# How a Three-Helix Minibinder Meets the W104 Surface of a Golgi-Associated Protein

## The surface and its cover

The binder covers a surface made mostly of loops, with one exposed tryptophan near its middle, tyrosines and a phenylalanine to one side, a cluster of positive charges to the other, and a run of asparagines along the edge. It belongs to Golgi-associated plant pathogenesis-related protein 1 from Entelegynae, and the sequence here may be only one domain of it. The binder is a 72-residue minibinder with three helices.

Target sequence: MEHSHHKAGPVEMLDIKRETFNAHNNYRTMHGCPPLMMSEELSSIAQGWAEKLAEKGFLQYSENPGLGENISLVDLDQPTKKGEQIVKEWYKEINNYNYNKPGWKRGAYHVSQLLWKSTTEIGVGVAKIPGQNKAYVVVNYRPAGNNNMPGEFERNVLPPQKKAVPDNNVNMRKNMNRR

Starting binder: PVWTSKQLEALILDAERLLAEAKAAGGFTPEQKAQMKAIRKLIADFFAANGLDDEDYRELDQELEDQYKEVE

Predicted complex (target, then binder):
Amino acid sequence: MEHSHHKAGPVEMLDIKRETFNAHNNYRTMHGCPPLMMSEELSSIAQGWAEKLAEKGFLQYSENPGLGENISLVDLDQPTKKGEQIVKEWYKEINNYNYNKPGWKRGAYHVSQLLWKSTTEIGVGVAKIPGQNKAYVVVNYRPAGNNNMPGEFERNVLPPQKKAVPDNNVNMRKNMNRR
Amino acid sequence: PVWTSKQLEALILDAERLLAEAKAAGGFTPEQKAQMKAIRKLIADFFAANGLDDEDYRELDQELEDQYKEVE
Repeated sequence: MEHSHHKAGPVEMLDIKRETFNAHNNYRTMHGCPPLMMSEELSSIAQGWAEKLAEKGFLQYSENPGLGENISLVDLDQPTKKGEQIVKEWYKEINNYNYNKPGWKRGAYHVSQLLWKSTTEIGVGVAKIPGQNKAYVVVNYRPAGNNNMPGEFERNVLPPQKKAVPDNNVNMRKNMNRR
Repeated sequence: PVWTSKQLEALILDAERLLAEAKAAGGFTPEQKAQMKAIRKLIADFFAANGLDDEDYRELDQELEDQYKEVE
């Protein structure tokens, strides 16, 4: 038997964390948001909760006041970049968000936290469920987004920006001939 | 006071978990029925108190009702 390594392990969990962080900042750039900074404190908090979820066997939000939180269960059998895929699924919720009626929406609360402009820090935890090829991914955010006080969604959940490449079906950020 | 959606999200998850438990058990206990009624009221009150979208509430509540009737 040659020296083979088991598929899922600590390296894959670290890859998921890095992918999740980078994907957040990629989508945030598309919307003109400042990049998030990875926080070791928030990552320790997120990791602790991910481990508790893995023991519980069901999804539950933590009771950490003042922190935003997105959680997904990921299938480790998939060959793709799982952290990127999770954040892509959260970002797809943008199709459910109406910029002409800003506010919390059930079908968009992952994406509104992802894009929350005034959030500055992120932490990521990943824990495999014992005996299953699945893991909980917990992301914590500070300051928390999804604040439905008047004006907060308008200021923090902004539409995507177009920079240099025109799209015939999307207004450029700067259209001089349109006022 | 700072408000976040996490409280509402937790209520929705509690309802969904209770539905899944009742489905696995082949029906609701009287205690679970009371819990579902209480959670759904808290969700409704949260939407109203925070001025959340009525259409979003109605879609959510209809979805919970459909699942409730499927188990009941």

Every structure and every effect described here is computed from modelled interfaces; nothing has been measured at the bench.

In the starting model, the binder's helix 1 does much of the work. Its S5, L8 and L13 lie over the target's W104, L59 and Y61, K6 hydrogen-bonds around S62 and N64, and R17 reaches F58. Helix 2 sets F47 against W104. The loop after it brings L52 to W104 and D53 to K101, while D56 and E63 on helix 3 pair with the target's K105 and R106. Each mutant below is compared with the incumbent, the best design so far.

## Helix 1 and the W104 patch

The first mutant carries three helix 1 replacements, S5→A, K6→E and R17→M. It is expected to reduce affinity sharply, so the incumbent stays. Before the change, S5 hydrogen-bonds to the target's W104 and N146, K6 bonds to S62 and N64, and R17 covers F58. The model cannot place the mutant confidently, so its new contacts cannot be read. Losing the S5 hydroxyl and reversing the K6 charge probably both hurt, but their shares cannot be separated.

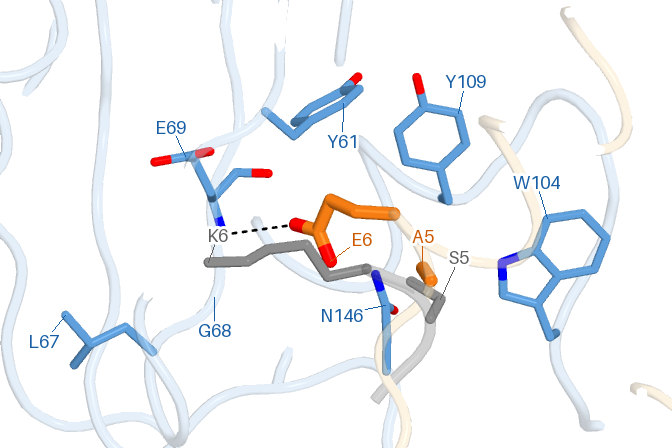
S5→A and K6→E in the binder, old side chains gray and new ones orange, near the target's Y61, E69, W104 and N146 in blue. Throughout, dashed lines are the polar contacts of just the one model drawn; the text follows the consensus of the predictions, so the two can differ.

Next comes a single replacement on helix 2, F47→L. Computed binding goes down. F47 lies against the target's W104, and with leucine there the pose is no longer reliable. A likely reason is that leucine lacks the flat aromatic ring that suits a tryptophan.

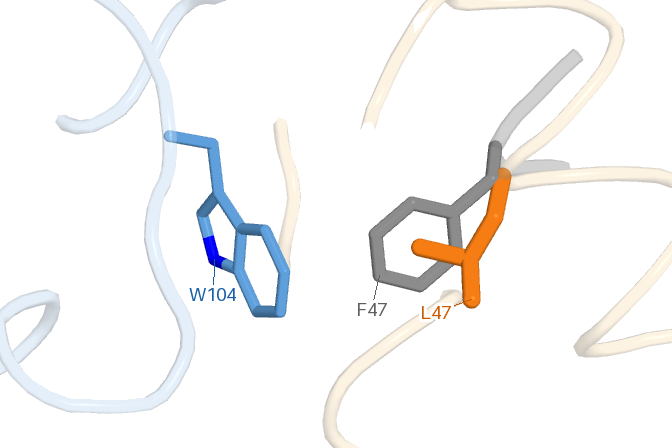
F47→L in the binder, beside the target's W104.

At the far end of the helix 1 contacts, R17→F is tried alone. This mutant is a poorer predicted binder, and R17 is kept. Yet F17 still rests on the target's F58, just as R17 does. What disappears lies elsewhere: the backbone hydrogen bond from N50 to N148, and the one from the D56 side chain to the backbone of R106. Those losses may account for the drop; the contact at position 17 does not.

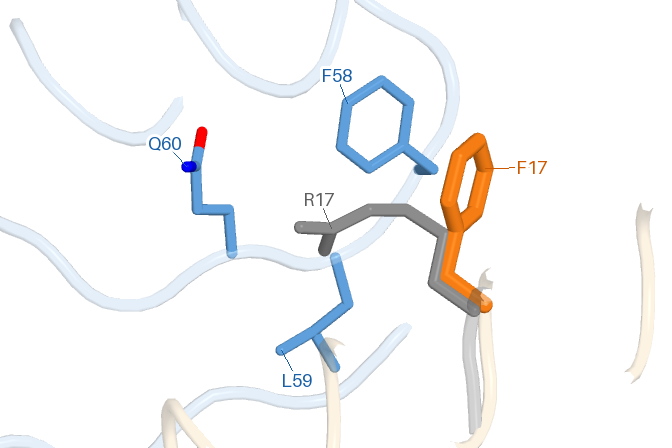
R17→F in the binder, beside the target's F58 and L59.

The next mutant pairs L8→M with L19→F, both on helix 1. It is a better predicted binder and becomes the incumbent, so both replacements carry forward. M8 covers the target's W104 as L8 does, while position 19 has no steady target contact before or after. S5 shifts, gaining contact with Y109 and N146 and a hydrogen bond to N148 but giving up its bond to W104. Methionine is long and flexible, which may suit the broad tryptophan, though the pair was never split.

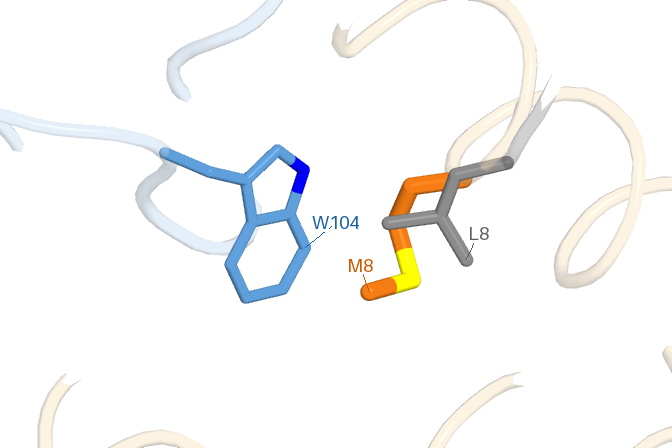
L8→M in the binder, beside the target's W104.

## Helix 2, the loop and the asparagine edge

Three replacements come together here: E16→S on helix 1, with F47→R and N50→Y on helix 2. By the model, this mutant is far less likely to bind, and it is set aside. In the incumbent, E16 forms a salt bridge with the target's R106, F47 covers W104, and N50 only grazes N148. No trustworthy pose replaces these contacts. Removing a negative charge that faces an arginine, and an aromatic ring that faces W104, plausibly costs binding, but the blame stays shared.

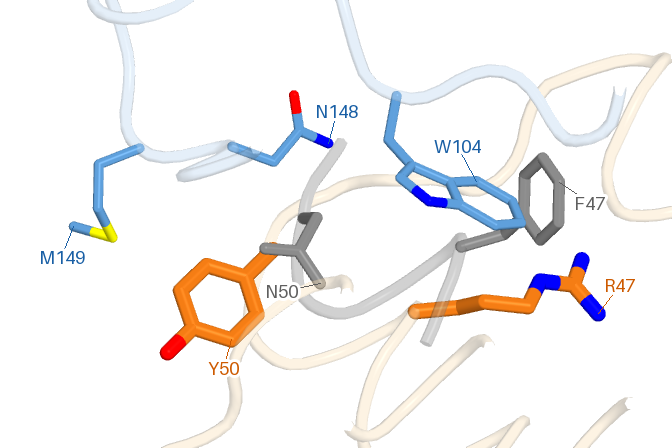
F47→R and N50→Y in the binder, near the target's W104, N148 and M149.

In the loop after helix 2, L52→N stands alone. It is expected to reduce affinity. Both side chains touch the target's W104 and N148 only lightly, so the direct contact hardly changes, but S5 loses its contact with Y109 and its hydrogen bonds to N146 and N148. A polar amide is probably a weaker partner for W104 than a greasy leucine.

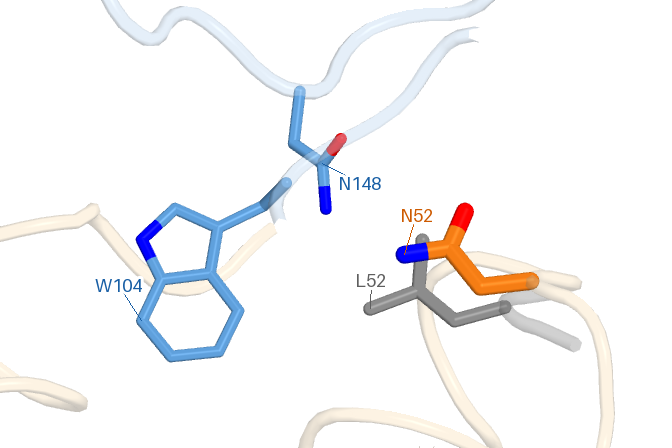
L52→N in the binder, near the target's W104 and N148.

Back at the start of helix 1, S5→T keeps the hydroxyl and adds a methyl group. Computed binding falls, and serine stays. S5 touches the target's Y109 and N146, shares a backbone-to-backbone hydrogen bond with N146, and bonds to N148. T5 instead leans on W104, N146 and N148, and its side chain bonds to the backbone of N146. The extra bulk may be what costs it the Y109 contact and the N148 bond.

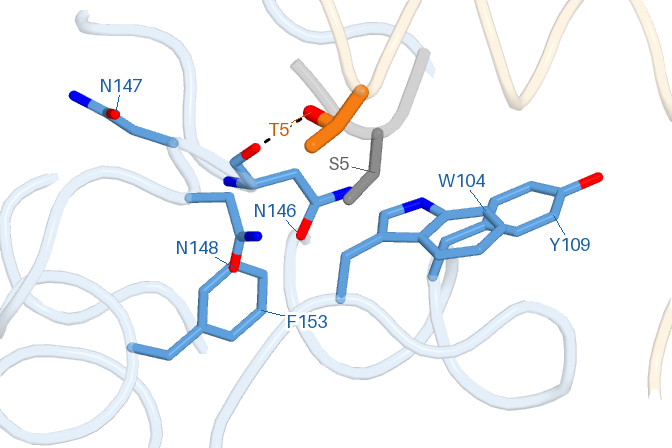
S5→T in the binder, near the target's W104, Y109, N146 and N148.

## From F58 across to K101

Another triple combines I12→R and R17→Y on helix 1 with D53→N in the loop. The predicted loss of affinity is large, and none of the three is kept. I12 sits against the target's W104 and R106, R17 against F58, and D53 makes a salt bridge with K101. The mutant has no dependable pose. Arginine at 12 would bring positive charge towards R106, and asparagine at 53 cannot pair with K101 as a charge, so either could contribute.

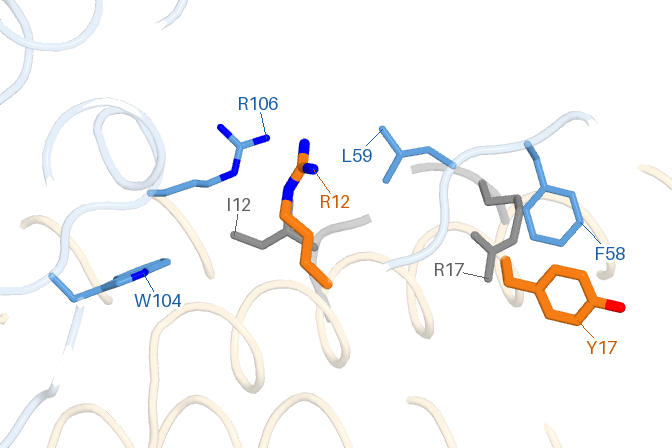
I12→R and R17→Y in the binder, near the target's F58, W104 and R106.

R17→M now appears by itself, and it makes a poorer predicted binder. M17 has no steady hold on the target's F58, where R17 had one. S5 also loses its Y109 contact and its bond to N148, although E9 gains a hydrogen bond to Y61. Uncharged methionine seems a weaker fit here, perhaps because arginine's positive charge can favor an aromatic ring.

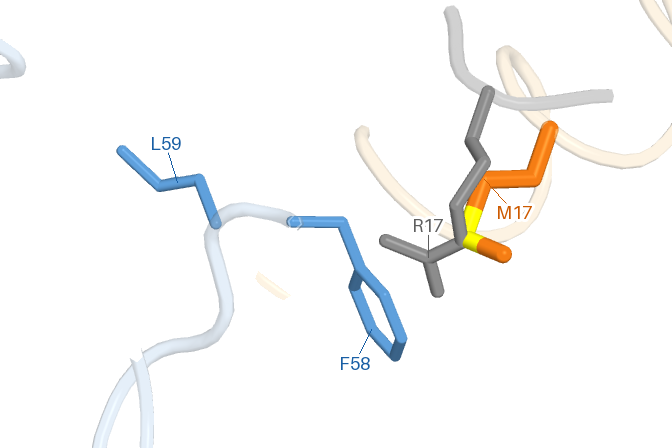
R17→M in the binder, beside the target's F58 and L59.

The following mutant makes three replacements at positions with no steady target contact: L11→G on helix 1, T29→S in a loop and Q67→R on helix 3. It is expected to enhance affinity strongly, and all three carry forward. R67 brings a positive charge near the target's R106, which should not help in itself. Elsewhere, E9 and F46 now reach W104 and F46 also meets N148, while S5 loses Y109 and I12 loses R106. The added cover on W104 may matter, but the contacts do not show which replacement is responsible.

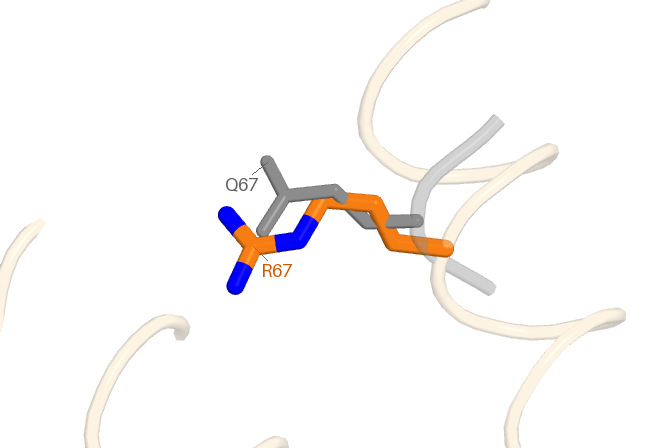
Q67→R in the binder, with no target residue close enough to be drawn.

## Along helix 1

S5→G, I12→L and R17→M, all on helix 1, are combined next. Computed binding drops steeply, and the incumbent holds. S5 had bonded to N148 and to the backbone of N146 on the target; G5 has no side chain to do so and merely brushes its neighbors. L12 still covers W104, and M17 does touch F58 this time. The loss of the S5 hydroxyl is therefore the clearest suspect, though not an isolated one.

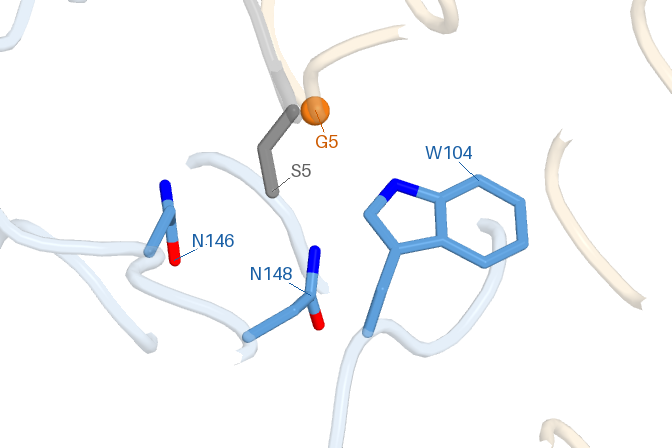
S5→G in the binder, near the target's W104, N146 and N148.

K6→Y on helix 1 joins D53→E in the loop. This mutant is a much poorer predicted binder. K6 hydrogen-bonds to S62 and to the backbones of S62 and N64, and pairs with the negative E69. Y6 turns to G68, E69, N146 and Q113 on the target, with a hydrogen bond to the backbone of E69, but it cannot supply a positive charge. E53 keeps the salt bridge with K101, while D56 loses its own with K105. The lost lysine is a plausible cause, not a proven one.

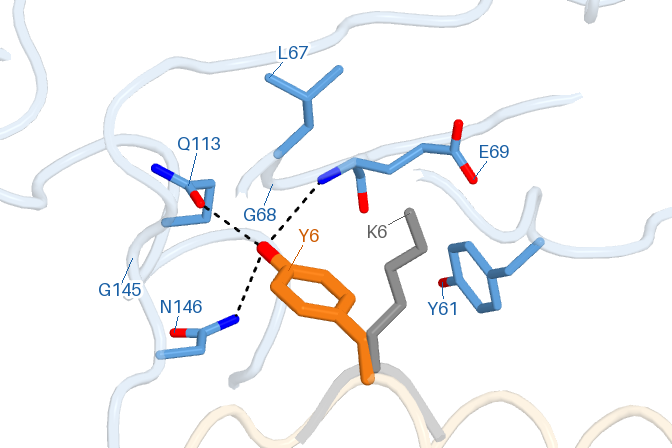
K6→Y in the binder, near the target's Y61, E69, Q113 and N146.

S5→L, E9→I and L13→W change three contact positions of helix 1 at once. The model rates this mutant far less likely to bind. E9 touches the target's Y61, W104 and Y109 and hydrogen-bonds to W104; L13 fills a place by L59 and Y61. No confident arrangement survives. Two polar groups are gone and a much larger ring has been added, any of which might be to blame.

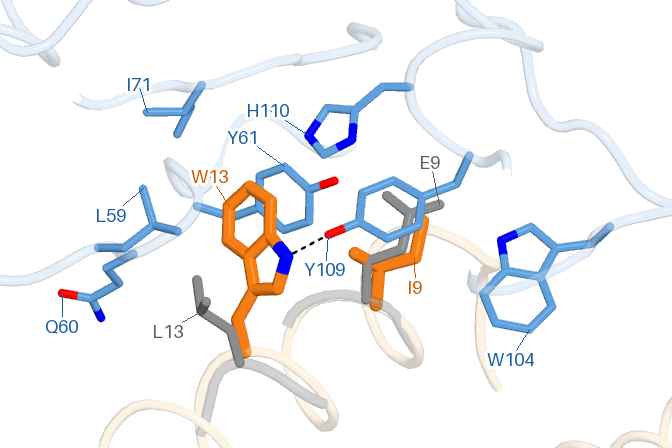
E9→I and L13→W in the binder, near the target's L59, Y61, W104 and Y109.

E9→P and L13→K revisit two of those positions. Again the predicted affinity falls heavily, with no reliable pose. Proline tends to break a helix, and lysine puts a charge where L13 had offered grease to the target's L59 and Y61. Both are reasonable causes, and they cannot be told apart.

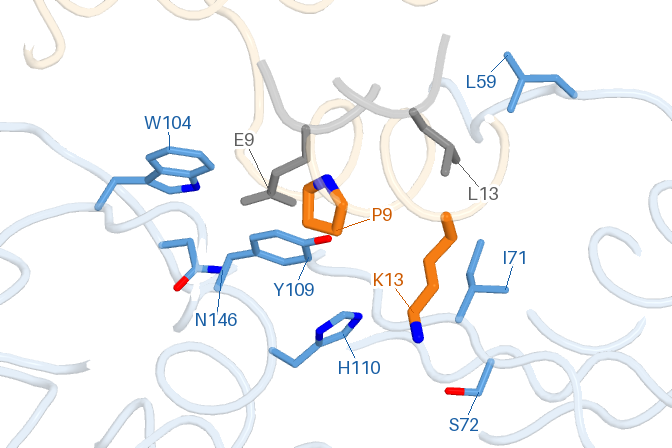
E9→P and L13→K in the binder, near the target's L59, W104, Y109 and N146.

On helix 2, Q35→L changes a residue with no steady target contact. This is a better predicted binder, and L35 joins the incumbent. S5 regains the target's Y109, but K6 gives up its bond to the S62 side chain and its salt bridge with E69. These contacts do not explain the gain.

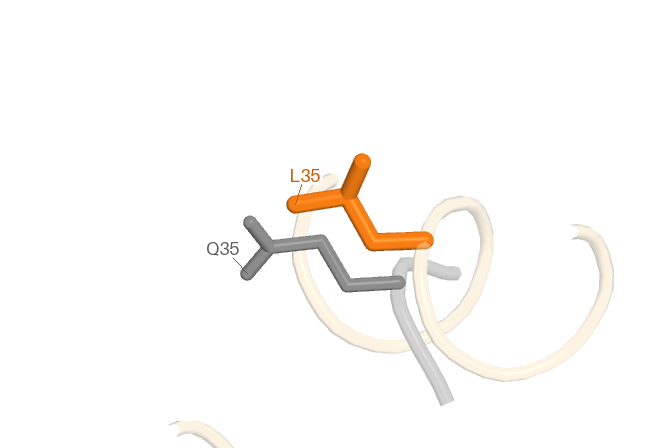
Q35→L in the binder, with no target residue close enough to be drawn.

## The W104 loop and the K105 edge

L52→E returns to the loop after helix 2. Computed binding goes down by a wide margin. L52 had rested on the target's W104, and E52 has no steady contact. W3 and T4 pick up new contacts around N147, N148 and M149, but S5 loses Y109 and N146. A charged side chain is probably a poor match for the greasy face of W104.

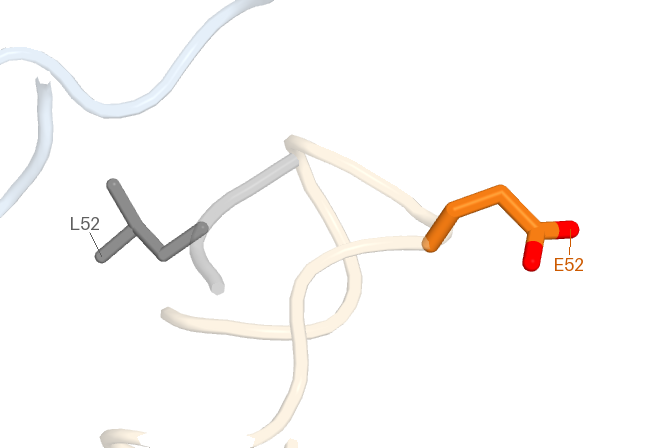
L52→E in the binder, with the old binder laid onto the new pose and no target residue close enough to be drawn.

L52→V, in the same loop, is paired with D56→S on helix 3. The mutant is expected to bind far more weakly, and the incumbent remains. V52, shorter than leucine, no longer holds W104. S56 bonds to the backbone of W104 but cannot replace the salt bridge between D56 and the target's K105. S5 also loses its contacts with Y109, N146 and N148, outweighing, it seems, new ones from K6 and E16.

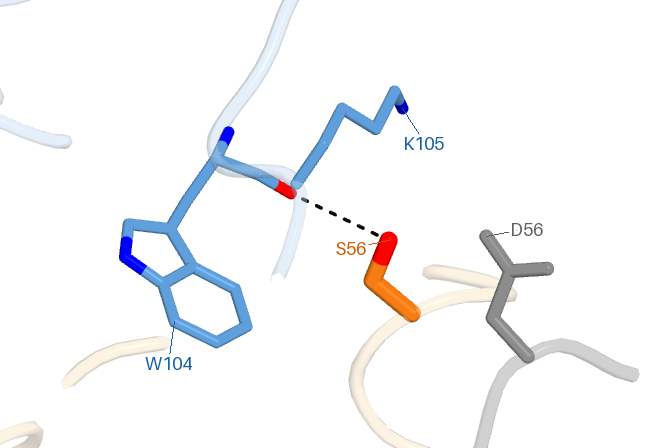
D56→S in the binder, near the target's W104 and K105.

## The final design

The best design overall is the incumbent carrying L8→M, L19→F, L11→G, T29→S, Q67→R and Q35→L. It is predicted to bind far better than the start, with a confidently modelled interface.

Final binder: PVWTSKQMEAGILDAERLFAEAKAAGGFSPEQKALMKAIRKLIADFFAANGLDDEDYRELDQELEDRYKEVE

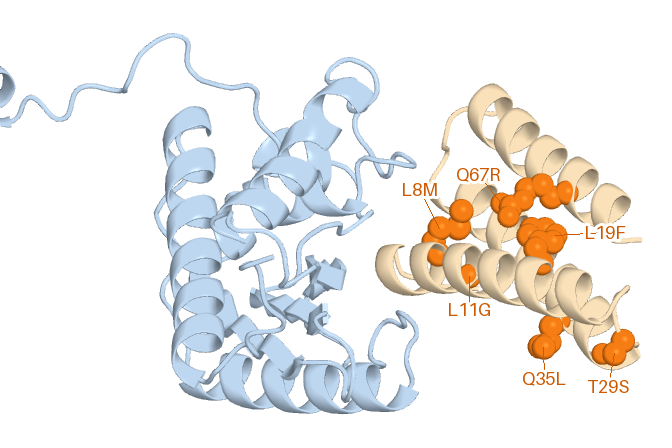
The whole final complex, with the target pale blue, the binder pale orange and the side chains that differ from the start shown as orange spheres.

## What this target wants from a binder

The predictions favor a greasy, partly aromatic cover for the target's W104. In the binder, M8, I12, F46, F47 and L52 supply it. Leucine at 47 is predicted to be worse, and so are asparagine and glutamate at 52; valine at 52 also fared badly, but only alongside another change.

Position 5 favors a small side chain with a hydroxyl, able to reach N146 and N148. Threonine alone is predicted to be poorer, and alanine, glycine and leucine appeared only in losing combinations. Position 6 appears to want lysine's positive charge near S62, N64 and L67, and position 13 a leucine against Y61, though both rest on combined changes. At 17, arginine over F58 is favored above phenylalanine and methionine, each tried alone.

Towards K101, K105 and R106, negative side chains fit best: D53, D56 and E63 make salt bridges there in the final model. Removing such charges is best avoided, as is placing a proline within helix 1, though neither was tested alone. Finally, several of the changes that were kept lie away from the target, so residues outside the interface deserve attention too, even when the contacts cannot say why they help.